# Reviewing a minibinder against a DUF6455 protein

A phenylalanine near the C-terminus of the DUF6455 domain-containing protein from Phyllobacteriaceae formed a distinctive landmark: an aromatic ring with a methionine and a proline nearby and acidic residues at its edge. A 92-residue minibinder with four helices covered this patch and reached across the target's N-terminal helix and an arginine-rich helix.

Target sequence: MGYFKLLDRISNRADLMERMMRKLGVREAVTQMPDAPSVMRNATIRCVSCSHSKECASWLDAATAPAHAPGYCRNRELFEFVADA

Starting binder: QDARLLAIFRRIFGGLASPAGYRSFAAHVEQLDRNPSLDSEDVEPEYMMSEESIRAHEEHARRKLAGGDPAKAERFLRMLERGREARRRLLQ

Predicted complex (target, then binder):
Amino acid sequence: MGYFKLLDRISNRADLMERMMRKLGVREAVTQMPDAPSVMRNATIRCVSCSHSKECASWLDAATAPAHAPGYCRNRELFEFVADA
Amino acid sequence: QDARLLAIFRRIFGGLASPAGYRSFAAHVEQLDRNPSLDSEDVEPEYMMSEESIRAHEEHARRKLAGGDPAKAERFLRMLERGREARRRLLQ
């Protein structure tokens, strides 16, 4: 993939990640983790390398106050952990 | 020059943005650019965390095991262990 296309992908996947965190209500909890910048970086990189972005976008359009990320979401473990406060 | 990447970084990180954070993020992006299998589930970004940071997350998770819902903490610890294993393989 060209570098320009990689930057477009990063931008798009960061948007999906932000939408997911807001839908799950975990955005602030993620920023309160120890070493939160590394947590955010890692979560972003998981979304950049994710093969389910179209399915993710469709799920986000349909979901209303969901309790859990979809089973395919590679940030599922992180989001469930931080939601348990 | 990575002016576009810096703008993306600042948008993603907001108040968490820092020069050290950017250098870490840029290193991961460079790794992805050099290894183009971007739809791979083999990417374990925790392998680039410092040992000190990994230990802090493990300690945080273990406190939750002792006082809370162990299933969620156990799943998070398994994620961190995958990262440690990947890091060990890299450092061999």
């Amino acid at each position: 993939m060209g570098y320009f296309k990689l930057l477009d992908r990063i931008s798009n996947r960061a948007d999906l990640m932000e939408r997911m965190m807001r839908k799950l209500g975990v955005r602030e909890a993620v920023t309160q983790m120890p070493d939160a910048p590394s947590v955010m970086r890692n979560a972003t990189i998981r979304c950049v390398s994710c093969s389910h972005s179209k399915e993710c976008a469709s799920w986000l359009d349909a979901a209303t106050a969901p309790a859990h990320a979809p089973g395919y979401c590679r940030n599922r473990e992180l989001f469930e952990f931080v939601a348990d406060a | 020059q990575d002016a576009r990447l810096l703008a993306i970084f600042r948008r993603i990180f907001g108040g968490l943005a820092s020069p050290a954070g950017y250098r870490s993020f840029a290193a991961h992006v460079e790794q992805l650019d050099r290894n183009p299998s971007l739809d791979s589930e083999d990417v374990e970004p925790e392998y680039m965390m410092s040992e000190e940071s990994i230990r802090a997350h493990e300690e945080h998770a273990r406190r939750k095991l002792a006082g809370g819902d162990p299933a969620k903490a156990e799943r998070f610890l398994r994620m961190l262990e995958r990262g440690r294993e990947a890091r060990r393989r890299l450092l061999q």

All structures and effects described here came from modelling, and none was checked by experiment. Each candidate was made from, and compared with, the incumbent, meaning the best design up to that point.

## The aromatic patch and the binder's first two helices

The first candidate combined A61M and D69N. Binder A61 had rested against that phenylalanine, target F81, while binder D69 lay near the like charge of target D84. Predicted affinity was far lower, and the binder could not be placed reliably on the target. Methionine may have been too large for the space beside F81, but neither change was tried alone.

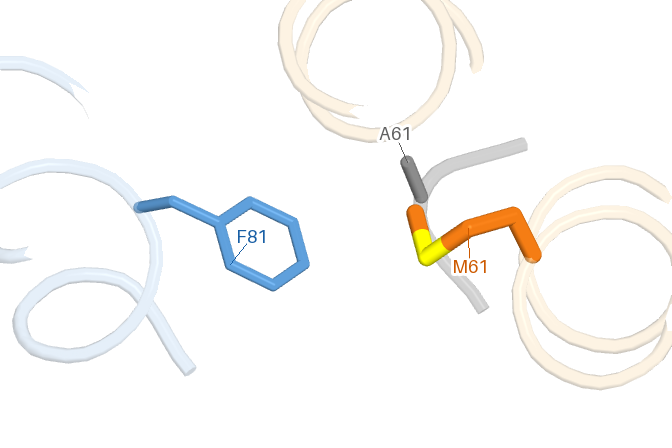
A61M beside target F81, with the old side chain in gray, the new one in orange and the target residue in blue. These views use one predicted model apiece and draw its polar contacts as dashes; the description keeps to bonds found in a majority of the models.

S24W replaced a helix 2 serine that touched and hydrogen-bonded to target R41. Predicted affinity was essentially unchanged, and the serine stayed. The tryptophan lay against R41 without the hydrogen bond, and binder H28 lost its own hold on that arginine. The ring's packing perhaps just offset these losses.

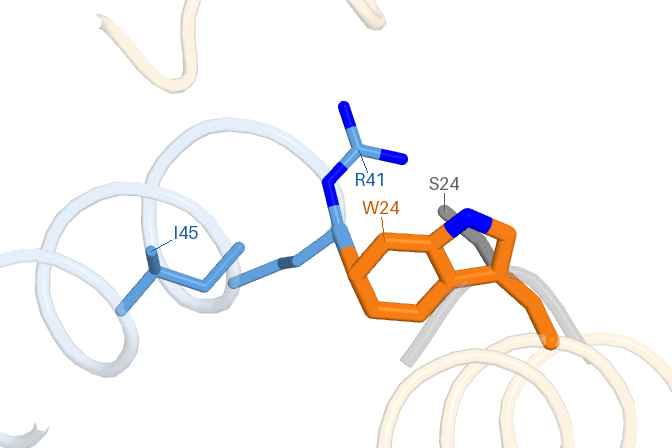
S24W with target R41 and I45.

L5R and L32F altered two leucines, one in helix 1 against target L7 and one in helix 2 against target V48. The pair gave much lower predicted affinity. No dependable bound arrangement emerged, so contacts could not explain the result. A charge beside nonpolar L7 or crowding by the new ring could each have contributed.

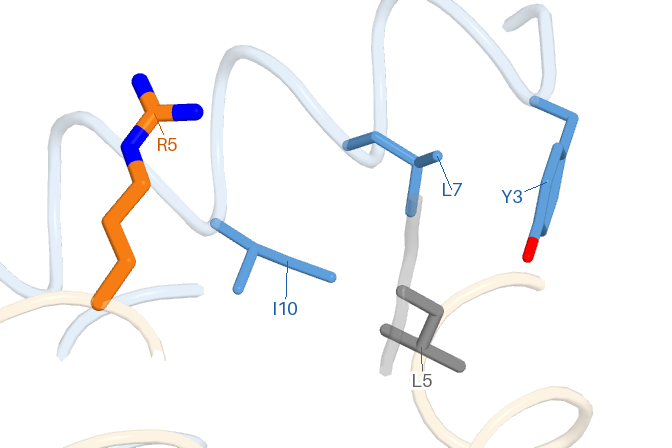
L5R, with the variant overlaid on the earlier design's pose, near target Y3, L7 and I10.

## The loops and the end of helix 2

G68R added a side chain to the loop after helix 3, where glycine had made no consistent contact. Predicted affinity was higher, and this candidate became the incumbent. The arginine lay against A85, the target's last residue, and hydrogen-bonded to its backbone. A long, positive side chain probably suited this acidic end of the target.

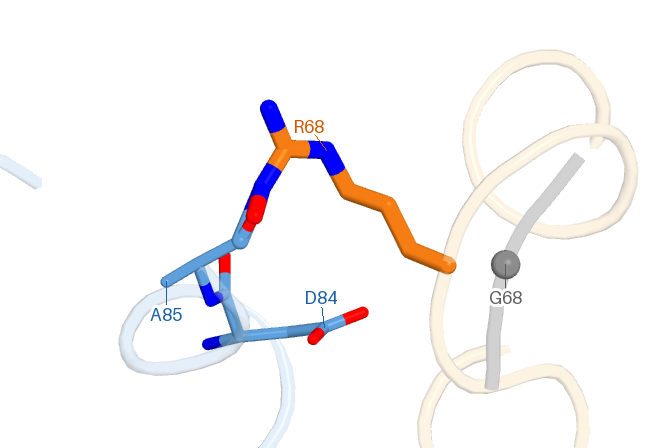
G68R with target D84 and A85.

In the long loop after helix 2, E44V replaced a glutamate that formed a salt bridge with target R46. This made little difference to predicted affinity and was not kept. Valine found no lasting partner, while binder I12 gained a backbone hydrogen bond to target R27. Binder E46, which also paired with R46, may have covered the loss.

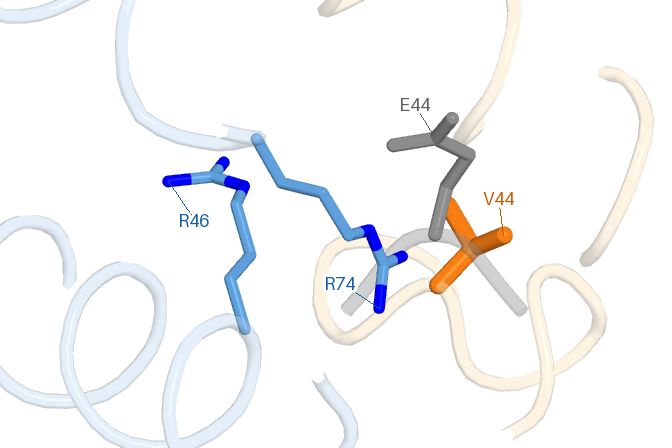
E44V with target R46 and R74.

D33A shortened a helix 2 aspartate that had leaned on target Y3. The candidate took over as incumbent with higher predicted affinity. Alanine only grazed target L6, but binder L16, L38 and M48 gained contacts with target P37, M1 and I45, respectively, while some contact with target R41 was lost. Removing a charge from largely nonpolar surroundings plausibly helped, since a carboxylate is costly to strip of water.

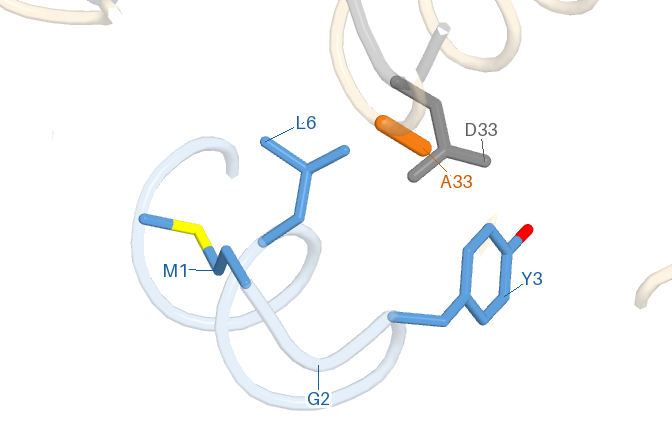
D33A among target M1, G2, Y3 and L6.

D39A and E46A came together in the long loop. Binder D39 had paired with target R9 and touched target S51, and binder E46 had paired with target R46. Predicted affinity was higher, so both were carried forward. Binder A39 merely brushed target V48 and S49, as A46 did target N42. Binder H28 regained its hold on target R41, and binder E41 met target C50, though some leucine contacts lapsed. The contacts did not clearly explain the gain, but the acidic loop may have suffered less internal repulsion.

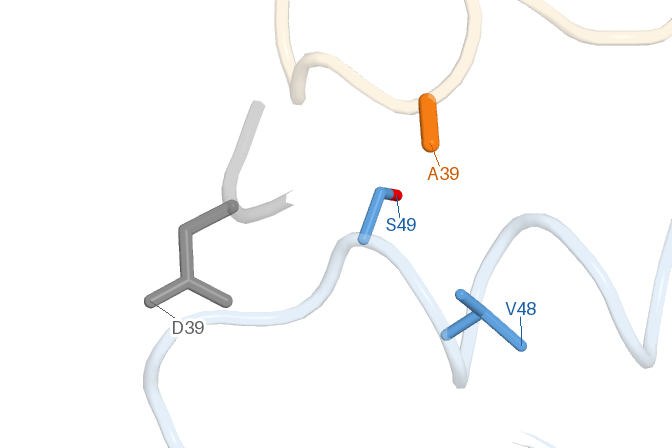
D39A near target V48 and S49, with the old binder overlaid on the new pose.

## Along the target's arginine-rich helix

F13I was paired with E44M. In helix 1, binder F13 had nestled among target P37, M40 and R41, while binder E44 still bridged to target R46. Predicted affinity came out far lower. The binder shifted: I13 now met target L7, binder R4 and I8 lost their contacts there, and M44 only skimmed target R46, E77 and L78. Losing the ring may have unseated helix 1, although the lost salt bridge could also have been responsible.

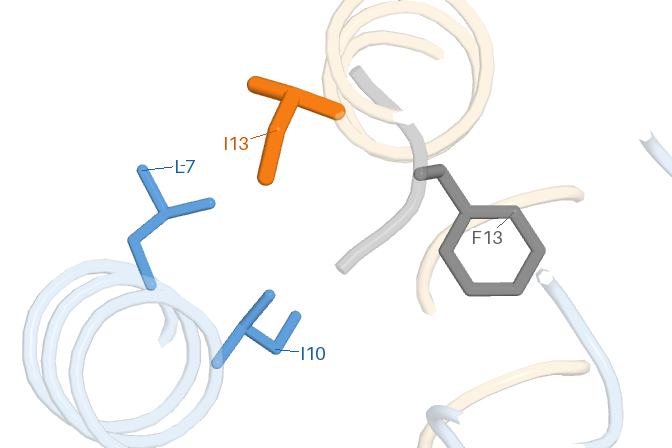
F13I near target L7 and I10, with the old binder superimposed on the new pose.

E44T changed only the glutamate paired with target R46. The result was a much lower predicted affinity. Threonine made no persistent contact, and binder E41 lost its interactions with target C50 and S51. Unlike E44V, this change came after E46A, suggesting that the loop could spare one acidic partner for R46 but not both.

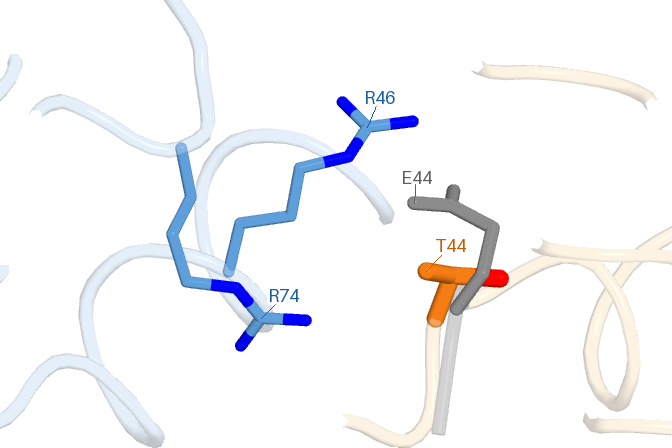
E44T with target R46 and R74.

L32H exchanged a helix 2 leucine that by then rested on target I45. Predicted affinity was lower, and leucine was retained. Histidine touched the same residue, so the likely cost was a polar ring making a poorer partner for a hydrocarbon side chain.

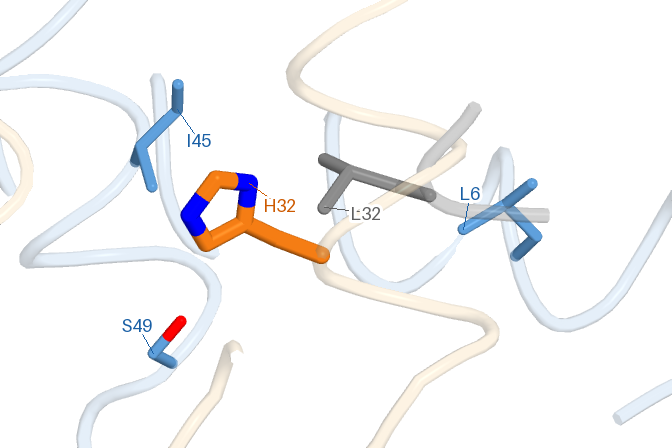
L32H with target L6, I45 and S49.

## The aromatic patch and the opposite flank

H28L and H60Y replaced two histidines. Binder H28 had touched and hydrogen-bonded to target R41, and H60, in helix 3, had covered target M33, P34 and F81. With higher predicted affinity, this candidate became the incumbent. L28 lay against target R41 and I45, and Y60 kept the histidine's partners. Better nonpolar packing at either site could account for the gain, and the two effects were not separated.

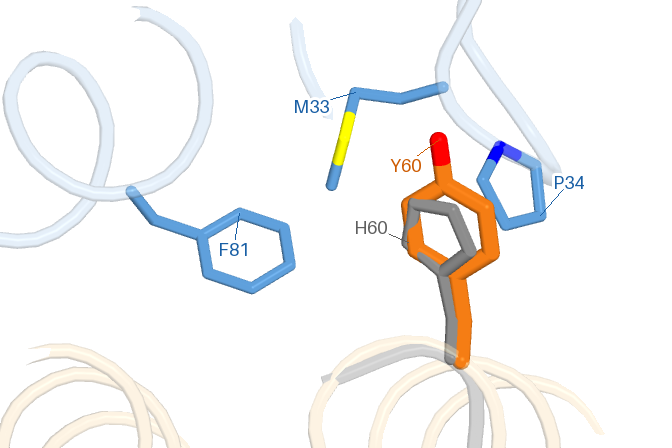
H60Y against target M33, P34 and F81.

K72I replaced a helix 4 lysine lying along target E80 and D84. Predicted affinity held about level, leaving the incumbent in place. Isoleucine kept those neighbours and reached target F81, but binder L65 lost contact with that ring, so one nonpolar contact may simply have replaced another.

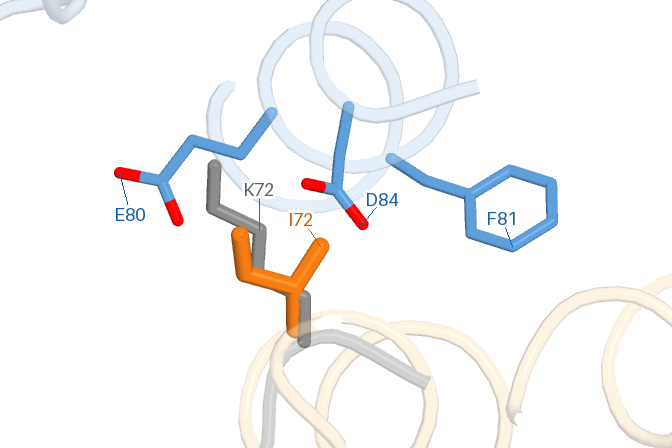
K72I with target E80, F81 and D84.

P45I and K64L changed a loop proline seated on target N42, I45 and R46, and a helix 3 lysine against target F81 and A85. Together they left predicted affinity far lower. The new isoleucine retained only target I45, the leucine scarcely reached A85, and binder E41 lost its hydrogen bonds to target S51. Proline's rigidity may have organized the loop, though the lysine's lost packing could have mattered too.

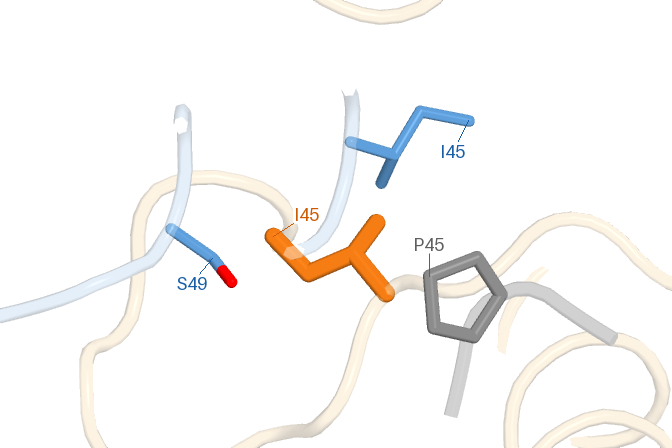
Binder P45I near target I45 and S49, with the old binder overlaid on the new pose.

Y60M swapped the tyrosine covering target M33, P34 and F81. Predicted affinity was comparable, and tyrosine stayed. Methionine reached the same residues, which suggested that this position did not require an aromatic ring.

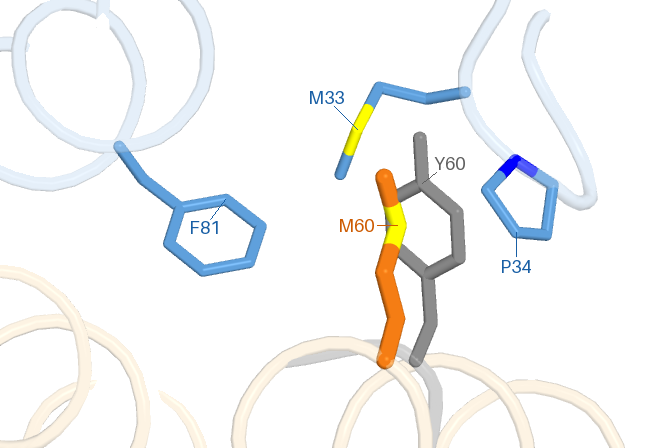
Y60M against target M33, P34 and F81.

F76N replaced a helix 4 phenylalanine set against target M33, L78 and F81. A far lower predicted affinity followed. Of those partners, asparagine kept only F81. The small, polar amide probably left the hydrophobic patch poorly filled.

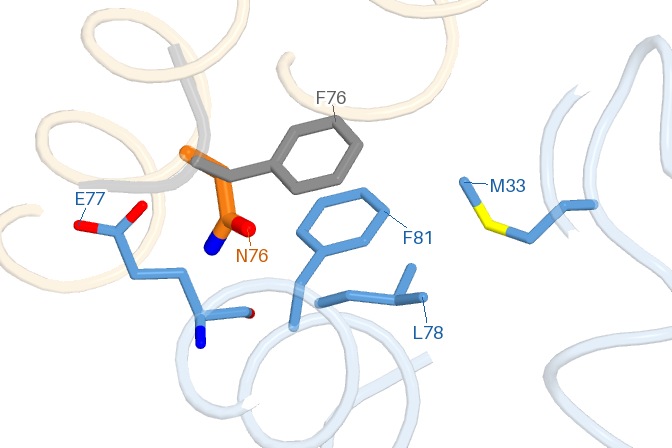
F76N with target M33, E77, L78 and F81.

A33S and A39G altered an alanine against target Y3 and another in faint contact with target I45 and S49. Predicted affinity hardly moved, and neither change was adopted. Both new residues kept the same neighbours, consistent with these positions accepting more than one small, uncharged residue.

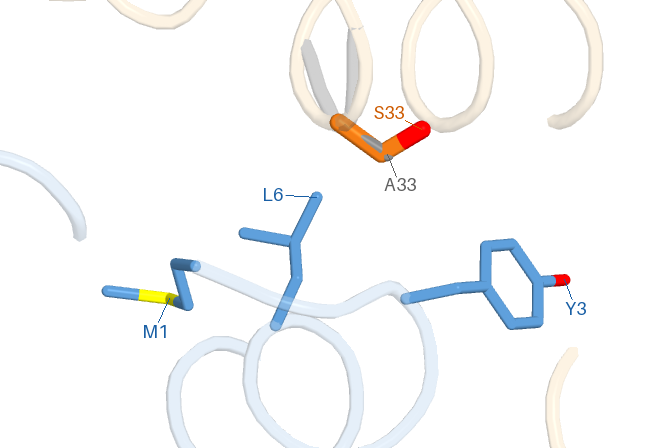
A33S with target M1, Y3 and L6.

## The interface as a whole

The best design was the candidate that added H28L and H60Y to G68R, D33A, D39A and E46A. Its predicted affinity was far higher than that of the starting binder, and its interface was modelled with confidence.

Final binder: QDARLLAIFRRIFGGLASPAGYRSFAALVEQLARNPSLASEDVEPAYMMSEESIRAHEEYARRKLAGRDPAKAERFLRMLERGREARRRLLQ

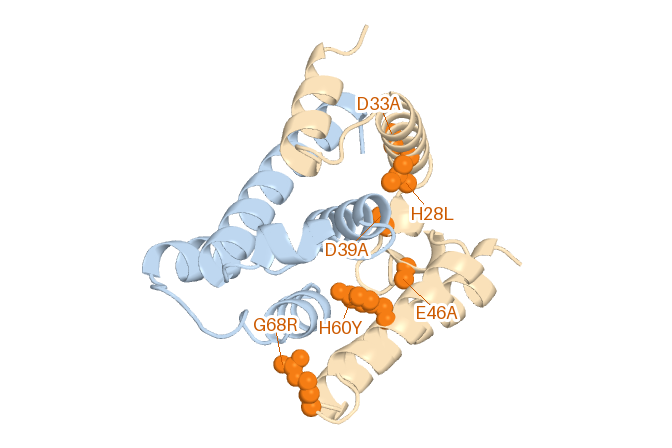
The final complex, with the target in pale blue, the binder in pale orange and side chains that differ from the start as orange spheres.

The predictions favored nonpolar cover for target M33, L78 and F81, most clearly from a large hydrophobic side chain at binder position 76. Tyrosine or methionine served at position 60, and arginine at 68 reached the target's C-terminal backbone, at D84 in the final model. Along the arginine-rich helix, they favored leucine at binder position 32 and an acidic partner for target R46, supplied by E44. Near target Y3, they preferred a small, neutral residue at binder position 33.

Evidence from paired changes was less specific, but supported keeping binder L5, F13, L28, P45, K64 and a small A61. The predictions argued against polar replacements at binder positions 32 and 76, and against leaving target R46 without an acidic partner.